An arginine, with a long stalk and a positively charged tip, stands among the hydrophobic side chains of a mostly helical site on a DUF86 domain-containing protein. That protein is the target here, and the binder is a nanobody. Every structure and binding effect described is computed, and none is measured.

Target sequence: MERNDRIYVLHAVDAAEKALEISGRIQRKDLDSDEIYGLALIRLLEIIGEAANLVSADFQEKYPAIPWKHMISMRNRLIHGYFDINYDIVWDTVKNDLPPLIKSLKQALK

Starting nanobody: QVQLVETGGGLVQAGGSLRLSCAASGNISSIFVTGWFRQAPGKQRELVAAIFTGGSAGYADSVKGRFTISRDNTKGSVYLQMNSLKPEDTAVYYCAALTISDSFEVNLYWGRGTQVTVSS

Predicted starting complex, target first:
């Protein structure tokens, strides 16, 4: 049970690191002109939310500084389809929210 | 390294169907997302459909309900079933794959394209 929670946290870290790597290779404008990058970022954000949703309530309570609800809400933005998402929001989420999130998640794995 | 080869293009009457295939070879385990793009003369290249290794897919509004993207997870081949084709669908169709390696190396690979022509 606690071992499964750690696996889900590792999946979230992996997805977040991949999203940062992609964003580091491109510019914001590339999301408008080469939409495959945008779809990849959106899916990685969805994976983060899916992983957070699978983490047990007990584990989430143990690490309340981790923004579990925000992670889960990343997934909810994609309910209406991949092509209708505001790429400014996606870009800002990846560039601003993921670095501190990775740090917090890695701390929980120690 | 990933190589992509498109097949299945051709000439078809409006209302007809075509099935495009994208065969991938090389380090296909690193493919994260595969997309079909198209470019008509004088137009910008546009994303038509994309599929992730987990099987979720997305479509441009102009093709929703008419086109279906699918993936053979064993071989990594990706298909685009195009139904109810319109003259506006005439374009060169390109397969593209975004790879993310275990060391987080990100690369984008393109096929050479296949012509689809829809006559009225």
């Amino acid at each position: 049970m606690e071992r499964n929670d750690r696996i889900y946290v590792l999946h979230a870290v992996d997805a977040a690191e991949k999203a940062l790597e992609i964003s580091g290779r491109i510019q914001r404008k590339d999301l408008d002109s080469d939409e495959i990058y945008g779809l990849a970022l959106i899916r990685l954000l969805e994976i983060i939310g899916e992983a957070a949703n699978l983490v047990s309530a007990d584990f989430q309570e143990k690490y309340p500084a981790i923004p579990w609800k925000h992670m889960i809400s990343m997934r909810n933005r994609l309910i209406h389809g991949y092509f209708d998402i505001n790429y400014d929001i996606v870009w800002d989420t990846v560039k601003n929210d993921l670095p501190p999130l990775i740090k917090s998640l890695k701390q929980a794995l120690k | 390294q990933v190589q992509l080869v498109e097949t299945g293009g051709g000439l078809v009457q409006a209302g007809g169907s075509l099935r495009l295939s994208c065969a991938a070879s090389g380090n296909i385990s690193s493919i994260f997302v595969t997309g079909w793009f198209r470019q008509a003369p004088g137009k910008q290249r546009e994303l038509v459909a994309a599929i992730f290794t987990g099987g979720s897919a997305g479509y441009a509004d102009s093709v929703k309900g008419r086109f279906t993207i699918s993936r053979d997870n064993t071989k990594g081949s990706v298909y685009l079933q195009m139904n109810s084709l319109k003259p506006e669908d005439t374009a060169v169709y390109y397969c593209a794959a975004l790879t993310i390696s275990d060391s987080f190396e990100v690369n984008l690979y393109w096929g050479r394209g296949t012509q689809v022509t829809v006559s009225s």

Numbering runs sequentially along each chain and follows no antibody scheme. Of the nanobody's three binding loops, CDR1 sets Phe32 against that arginine, the target's Arg43, and CDR2 meets it with Phe52. CDR3 covers target residues from Glu17 to Arg25, along with Ile36 and Tyr37, while Arg45 of the nanobody framework forms a salt bridge with target Asp34. Each candidate is made from the best design so far, called the template.

In CDR3, the binder's Phe104 rests against target Glu17, Lys18 and Glu21. What happens on changing Phe104 to Tyr?

Result: Predicted binding is improved, and this candidate becomes the template. Tyr104 keeps those contacts and adds a hydrogen bond to target Asp14, although binder Ser56 loses its bond to target Tyr82. The hydroxyl probably helps by giving the carboxylate a partner without sacrificing the ring's packing.

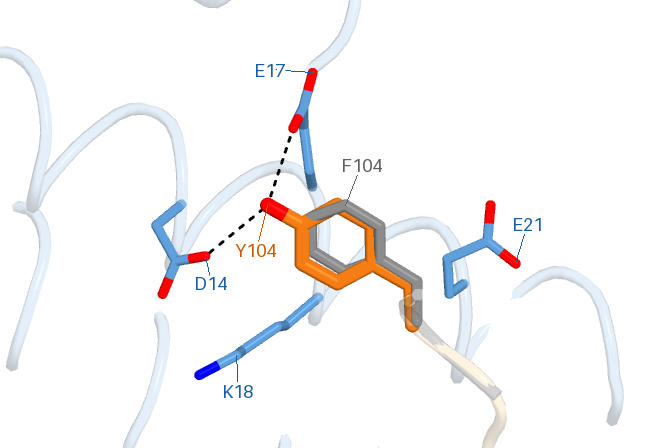
Phe104 to Tyr, with the old side chain gray, the new one orange, and target Asp14, Glu17, Lys18 and Glu21 blue. In every panel, a dashed line is a polar contact in that particular model; the text follows the consensus of the predictions, so the two can differ.

The binder's Phe32 nestles among target Ala40, Arg43, Leu44 and Ile47. How does a larger ring fare, with Phe32 to Trp?

Result: The candidate is a far poorer predicted binder, so the template stays. No reliable bound arrangement emerges, which leaves no contacts to inspect, but the double ring may be too bulky for this spot.

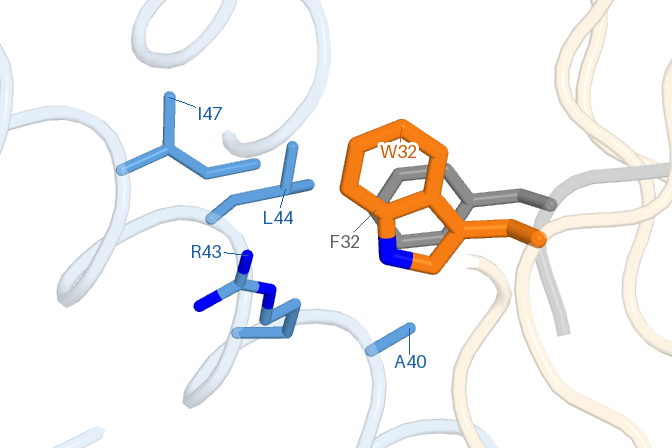
Phe32 to Trp beside target Ala40, Arg43, Leu44 and Ile47.

Binder Tyr104 bonds to target Asp14, while Leu108, further along CDR3, lies on target Ile36 and Tyr37. What follows from Tyr104 to His together with Leu108 to Phe?

Result: Predicted binding is reduced, and neither replacement is kept. His104 retains the hydrogen bond but leaves target Glu21, and Phe108 leaves target Tyr37. Binder Leu98 and Ile100 also lose contacts, suggesting a looser loop, though either replacement could be responsible.

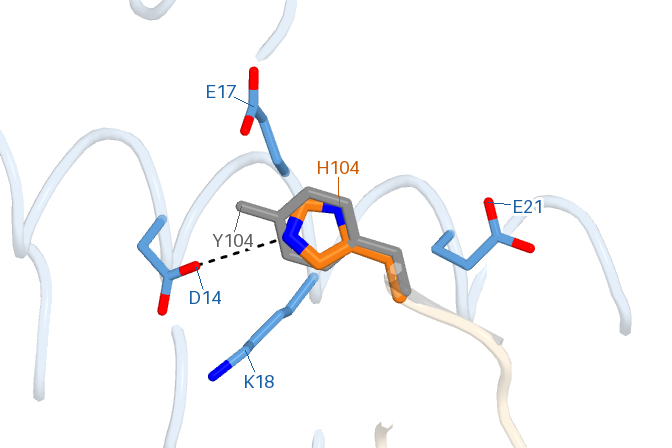
Tyr104 to His with target Asp14, Glu17, Lys18 and Glu21.

The ring of binder Phe32 spans target Ala40, Arg43, Leu44 and Ile47. What does a small polar side chain do there, with Phe32 to Ser?

Result: This replacement is predicted to weaken binding and is dropped. Ser32 reaches only target Arg43, and the nanobody shifts, trading several contacts elsewhere. Serine probably leaves too much of the hydrophobic patch uncovered.

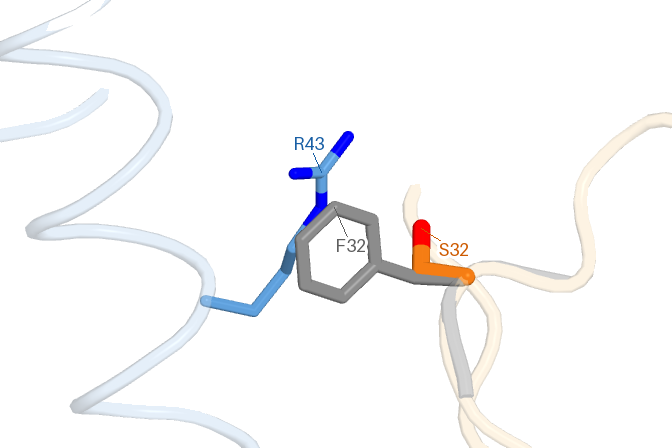
Phe32 to Ser near target Arg43, with the old binder laid onto the new pose.

Binder Gly35, at the end of CDR1, only grazes target Ile36. What is the effect of Gly35 to Asp?

Result: Predicted binding is much weaker, and glycine stays. Asp35 makes only glancing contact with target Leu39 and Tyr82. The nanobody moves, gaining contacts with those residues but pulling its Phe32 off target Leu44 and Ile47. A charged group is probably hard to accommodate so near a nonpolar surface.

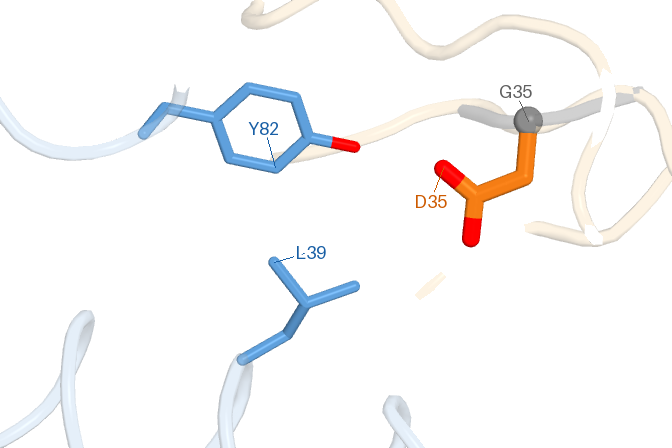
Gly35 to Asp near target Leu39 and Tyr82, with the old binder laid onto the new pose.

Neither Ser30 in the binder's CDR1 nor Gly54 in its CDR2 touches the target consistently. What comes of Ser30 to Asp with Gly54 to Asp?

Result: The candidate is predicted to bind more tightly, and both replacements enter the template. Asp54 forms a salt bridge with target Arg43, while Asp30 finds no lasting partner. The new charge pair is the likelier explanation, although the two replacements are not tested separately.

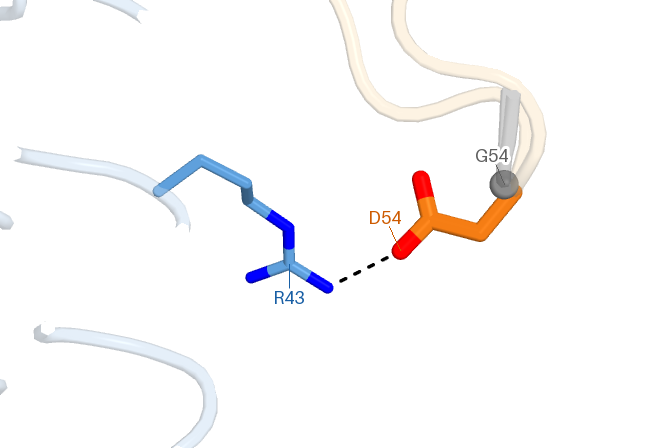
Gly54 to Asp with target Arg43.

In this template, binder Phe32 still lies against target Ala40, Arg43, Leu44 and Ile47. What does adding a hydroxyl do, with Phe32 to Tyr?

Result: Predicted binding is sharply reduced, so phenylalanine remains. Tyr32 loses target Ile47 while keeping the other contacts. Taken with tryptophan and serine, this suggests a closely fitted nonpolar site, where a hydroxyl would give up water without gaining a partner.

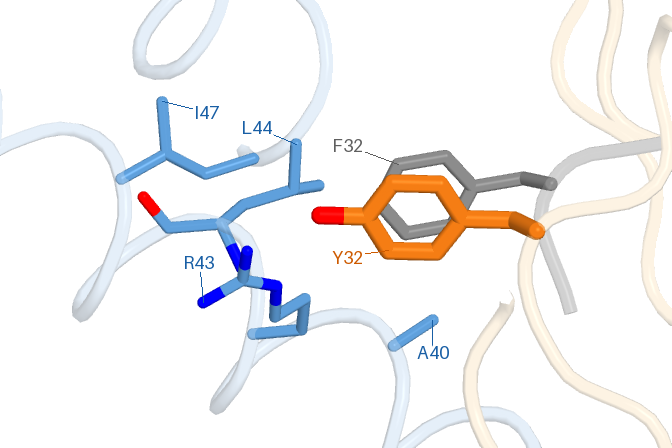
Phe32 to Tyr among target Ala40, Arg43, Leu44 and Ile47.

Asp102 in the binder's CDR3 has no regular partner on the target. What happens when its charge is removed by Asp102 to Ser?

Result: Predicted binding is essentially unchanged, and the template is retained. Ser102 likewise makes no lasting contact, and binder Ile100 parts from target Ile22 at no evident cost.

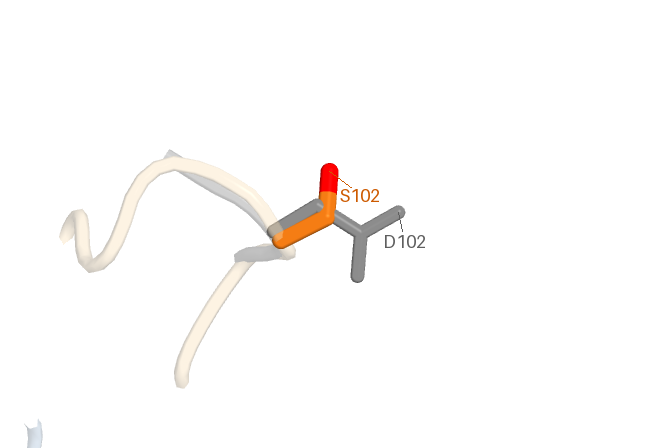
Asp102 to Ser, with no target residue near enough to draw.

Binder Tyr104 bonds to target Asp14 and leans on Glu17, Lys18 and Glu21. How does the present template respond to Tyr104 to Phe?

Result: The reversal is predicted to weaken binding, so tyrosine stays. Phe104 still touches target Lys18 and Glu21 but loses Glu17 and the bond to Asp14. Since only the hydroxyl differs, this supports the inference that it helps secure the ring.

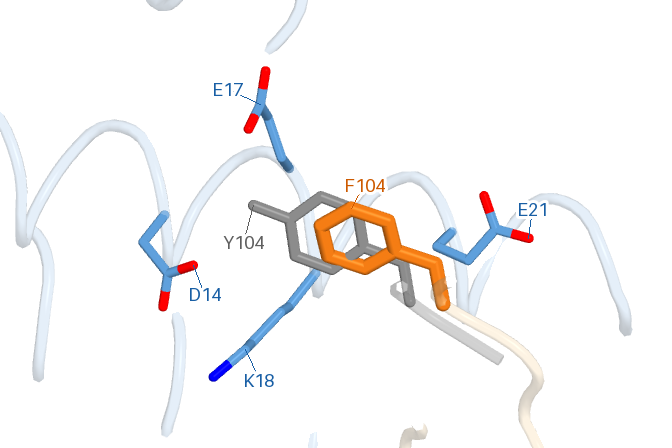
Tyr104 to Phe with target Asp14, Glu17, Lys18 and Glu21.

The binder's neighboring Ser103 makes no persistent contact with the target. What does Ser103 to Gly bring?

Result: Predicted binding stays about the same, and the replacement is not adopted. Gly103 does not engage the target either, and any added backbone freedom seems to matter little.

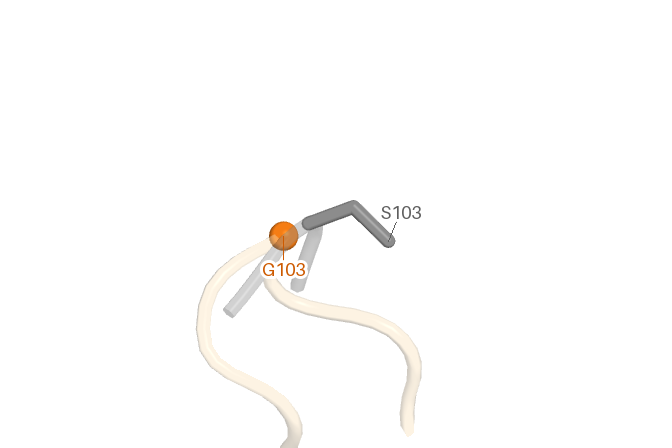
Ser103 to Gly, with no target residue within drawing range.

Binder Asp54 pairs with target Arg43, and Leu98 in CDR3 sits against target Ile36 and Tyr37. How does Asp54 to Arg fare alongside Leu98 to Ile?

Result: This is a much poorer predicted binder, and the template stands. The candidate cannot be placed on the target with confidence. Arg54 may repel target Arg43, and isoleucine, which branches nearer the backbone, may fit badly, but their effects cannot be separated.

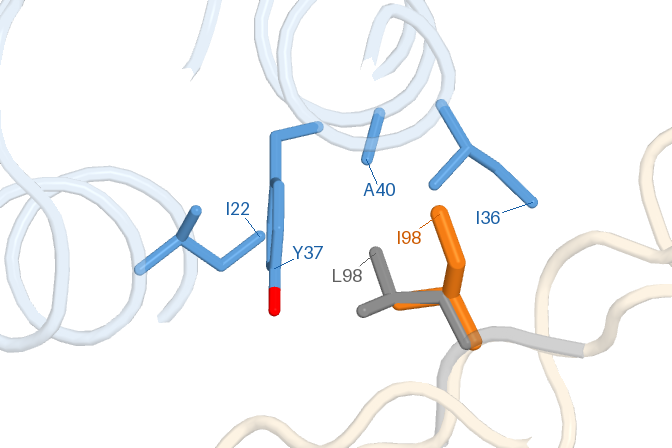
Leu98 to Ile, laid onto the earlier design's pose, with target Ile22, Ile36, Tyr37 and Ala40.

In CDR2, binder Ser56 brushes target Arg43 and Tyr82, and binder Ala57 just reaches the same tyrosine. What follows from Ser56 to Val with Ala57 to Ile?

Result: The pair is predicted to strengthen binding, and both join the template. Val56 settles against target Arg43, whereas Ile57 has no consistent contact. Valine may suit the nonpolar stalk of the arginine, though an indirect contribution from Ile57 remains possible.

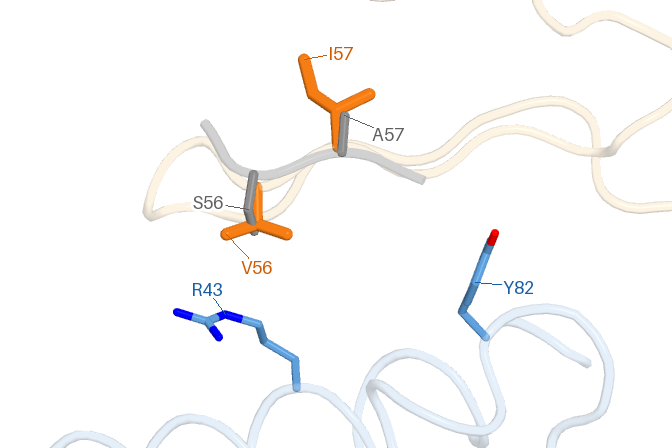
Ser56 to Val and Ala57 to Ile with target Arg43 and Tyr82.

Binder Val56 now touches target Arg43, while Ser101 in CDR3 has no stable partner. What is the effect of Val56 to Arg with Ser101 to Thr?

Result: Predicted binding is far weaker, and both are discarded. Arg56 only skims target Ile79 and Gly81, and Thr101 remains unengaged. The nanobody shifts, gaining CDR3 contacts while its Phe32 loses target Ala40, Leu44 and Ile47. Repulsion between Arg56 and target Arg43 is a plausible cause, though the pair does not isolate it.

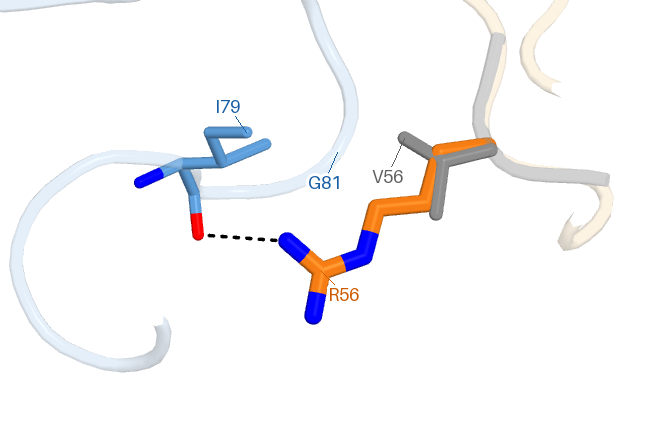
Val56 to Arg near target Ile79 and Gly81, with the old binder laid onto the new pose.

Target Ile36 is contacted by Val33 in the binder's CDR1 and, faintly, by Ala96 in its CDR3. What comes of Val33 to Phe plus Ala96 to Val?

Result: The candidate is predicted to bind more weakly and is set aside. Phe33 meets target Leu39 instead, Val96 has no lasting contact, and binder Trp110 picks up target Ile36. Binder Val106 and Leu108 lose target Glu21 and Tyr37 respectively, and binder Asp54 nears the like charge of target Glu50. The combined bulk may disturb the surrounding fit.

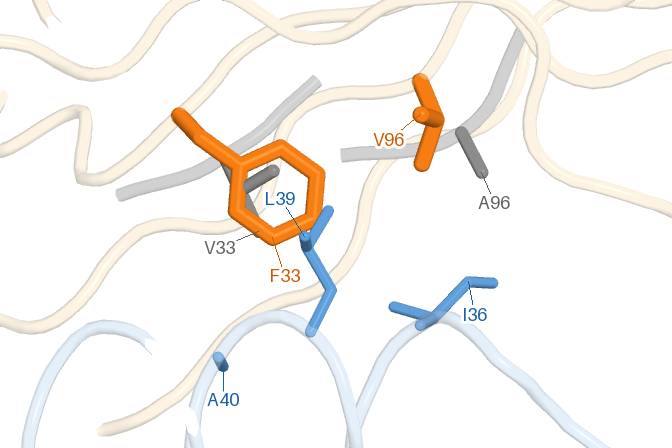
Val33 to Phe and Ala96 to Val with target Ile36, Leu39 and Ala40.

Binder Phe52 covers target Leu39 and Arg43, while binder Tyr104 engages target Asp14, Glu17, Lys18 and Glu21. What happens with Phe52 to Leu and Tyr104 to Val?

Result: Predicted binding is greatly reduced, so both rings stay. Leu52 keeps only target Arg43, and Val104 only target Lys18 and Glu21, although binder Val33 gains target Ala40. The smaller side chains probably lack the reach of the rings, and valine's cannot hydrogen bond, but the share of each is unknown.

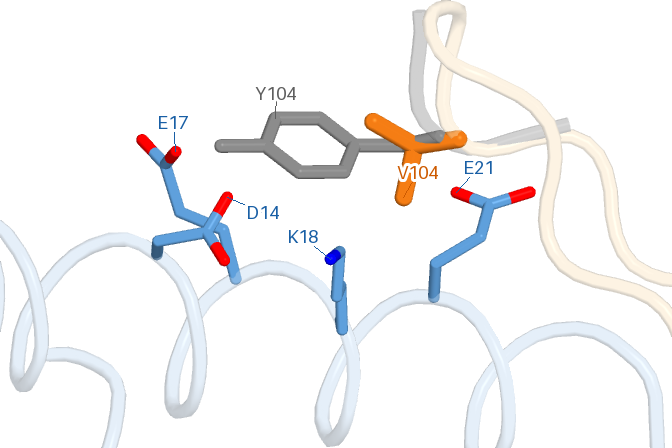
Tyr104 to Val with target Asp14, Glu17, Lys18 and Glu21.

Within the binder's CDR3, Leu98 lies on target Ile36 and Tyr37, and Ile100 on target Lys18. How does Leu98 to Asn fare with Ile100 to Pro?

Result: Together they are predicted to weaken binding severely, and neither is carried forward. The modelling yields no dependable complex. Asparagine puts a polar group by a hydrophobic surface and proline restricts the backbone, so either might unsettle the loop.

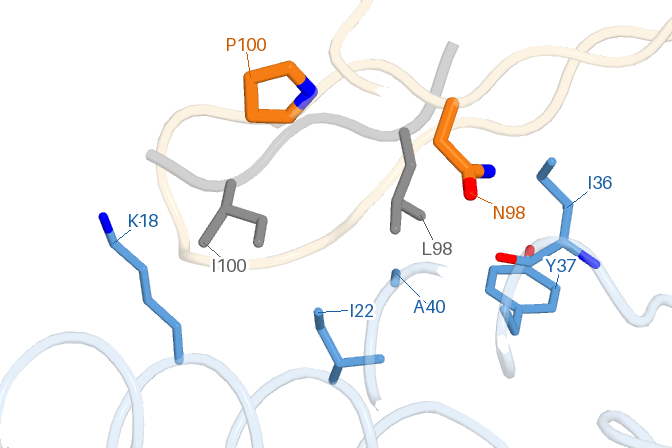
Leu98 to Asn and Ile100 to Pro with target Lys18, Ile22, Ile36, Tyr37 and Ala40.

Binder Asp54 holds its salt bridge to target Arg43, while Glu105 in CDR3 scarcely reaches target Arg25. What follows from Asp54 to Tyr with Glu105 to Gln?

Result: The candidate is predicted to bind far more weakly, leaving the template as it is. Tyr54 has no stable contact, while Gln105 gains a hydrogen bond to target Arg25 and binder Tyr104 gains one to target Glu17. Losing the salt bridge probably outweighs these gains, though removing the charge of Glu105 could also matter.

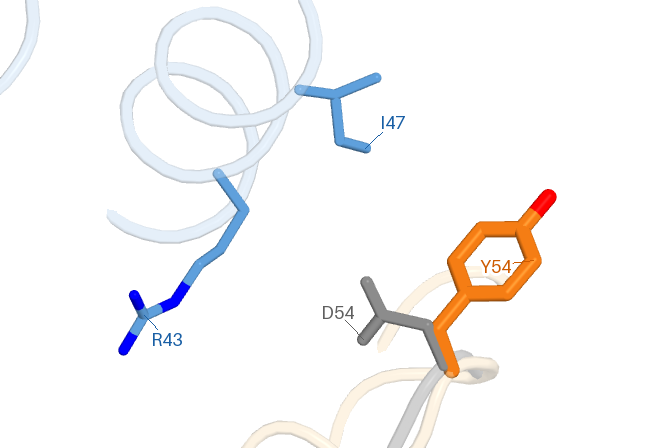
Asp54 to Tyr with target Arg43 and Ile47.

The best design overall carries Ser30 to Asp, Gly54 to Asp, Ser56 to Val, Ala57 to Ile and Phe104 to Tyr. It is a far better predicted binder than the starting nanobody, and its interface is modelled with confidence.

Final sequence: QVQLVETGGGLVQAGGSLRLSCAASGNISDIFVTGWFRQAPGKQRELVAAIFTDGVIGYADSVKGRFTISRDNTKGSVYLQMNSLKPEDTAVYYCAALTISDSYEVNLYWGRGTQVTVSS

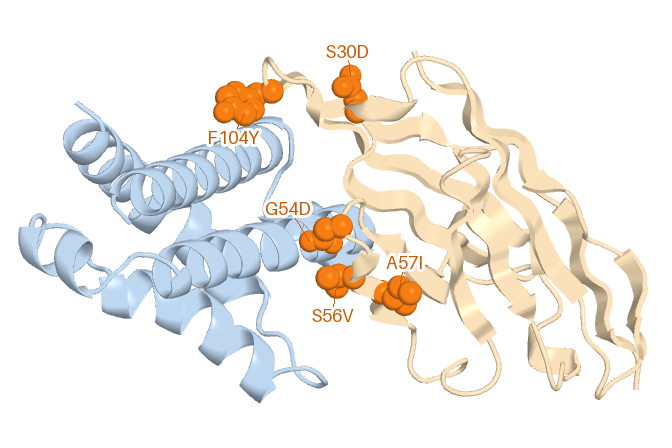
The whole final complex, with the target pale blue, the binder pale orange and the side chains that differ from the start as orange spheres.

The predictions favor a binder that appears to complement both parts of target Arg43, with Asp54 answering its charge and the nonpolar Phe32, Phe52 and Val56 lying against it. At binder position 32, phenylalanine is preferred over larger, smaller and more polar alternatives. At binder position 104, tyrosine is favored, offering a ring for the helix surface and a hydroxyl for target Asp14. These two preferences rest on single replacements, whereas those at binder positions 52, 54 and 56 are inferred from pairs.

Elsewhere, the favored design covers target Ile36 with the hydrophobic Val33, Phe37, Leu98 and Leu108, keeps Ile100 and Val106 against the helix bearing target Lys18 and Ile22, and pairs its Arg45 with target Asp34. Binder positions 102 and 103 seem tolerant of the small replacements tried. The predictions argue against aspartate at binder position 35 and, less directly, against positive charge at 54 or 56, extra bulk at 33 and 96, and polar or backbone-restricting replacements among the hydrophobic contacts of CDR3.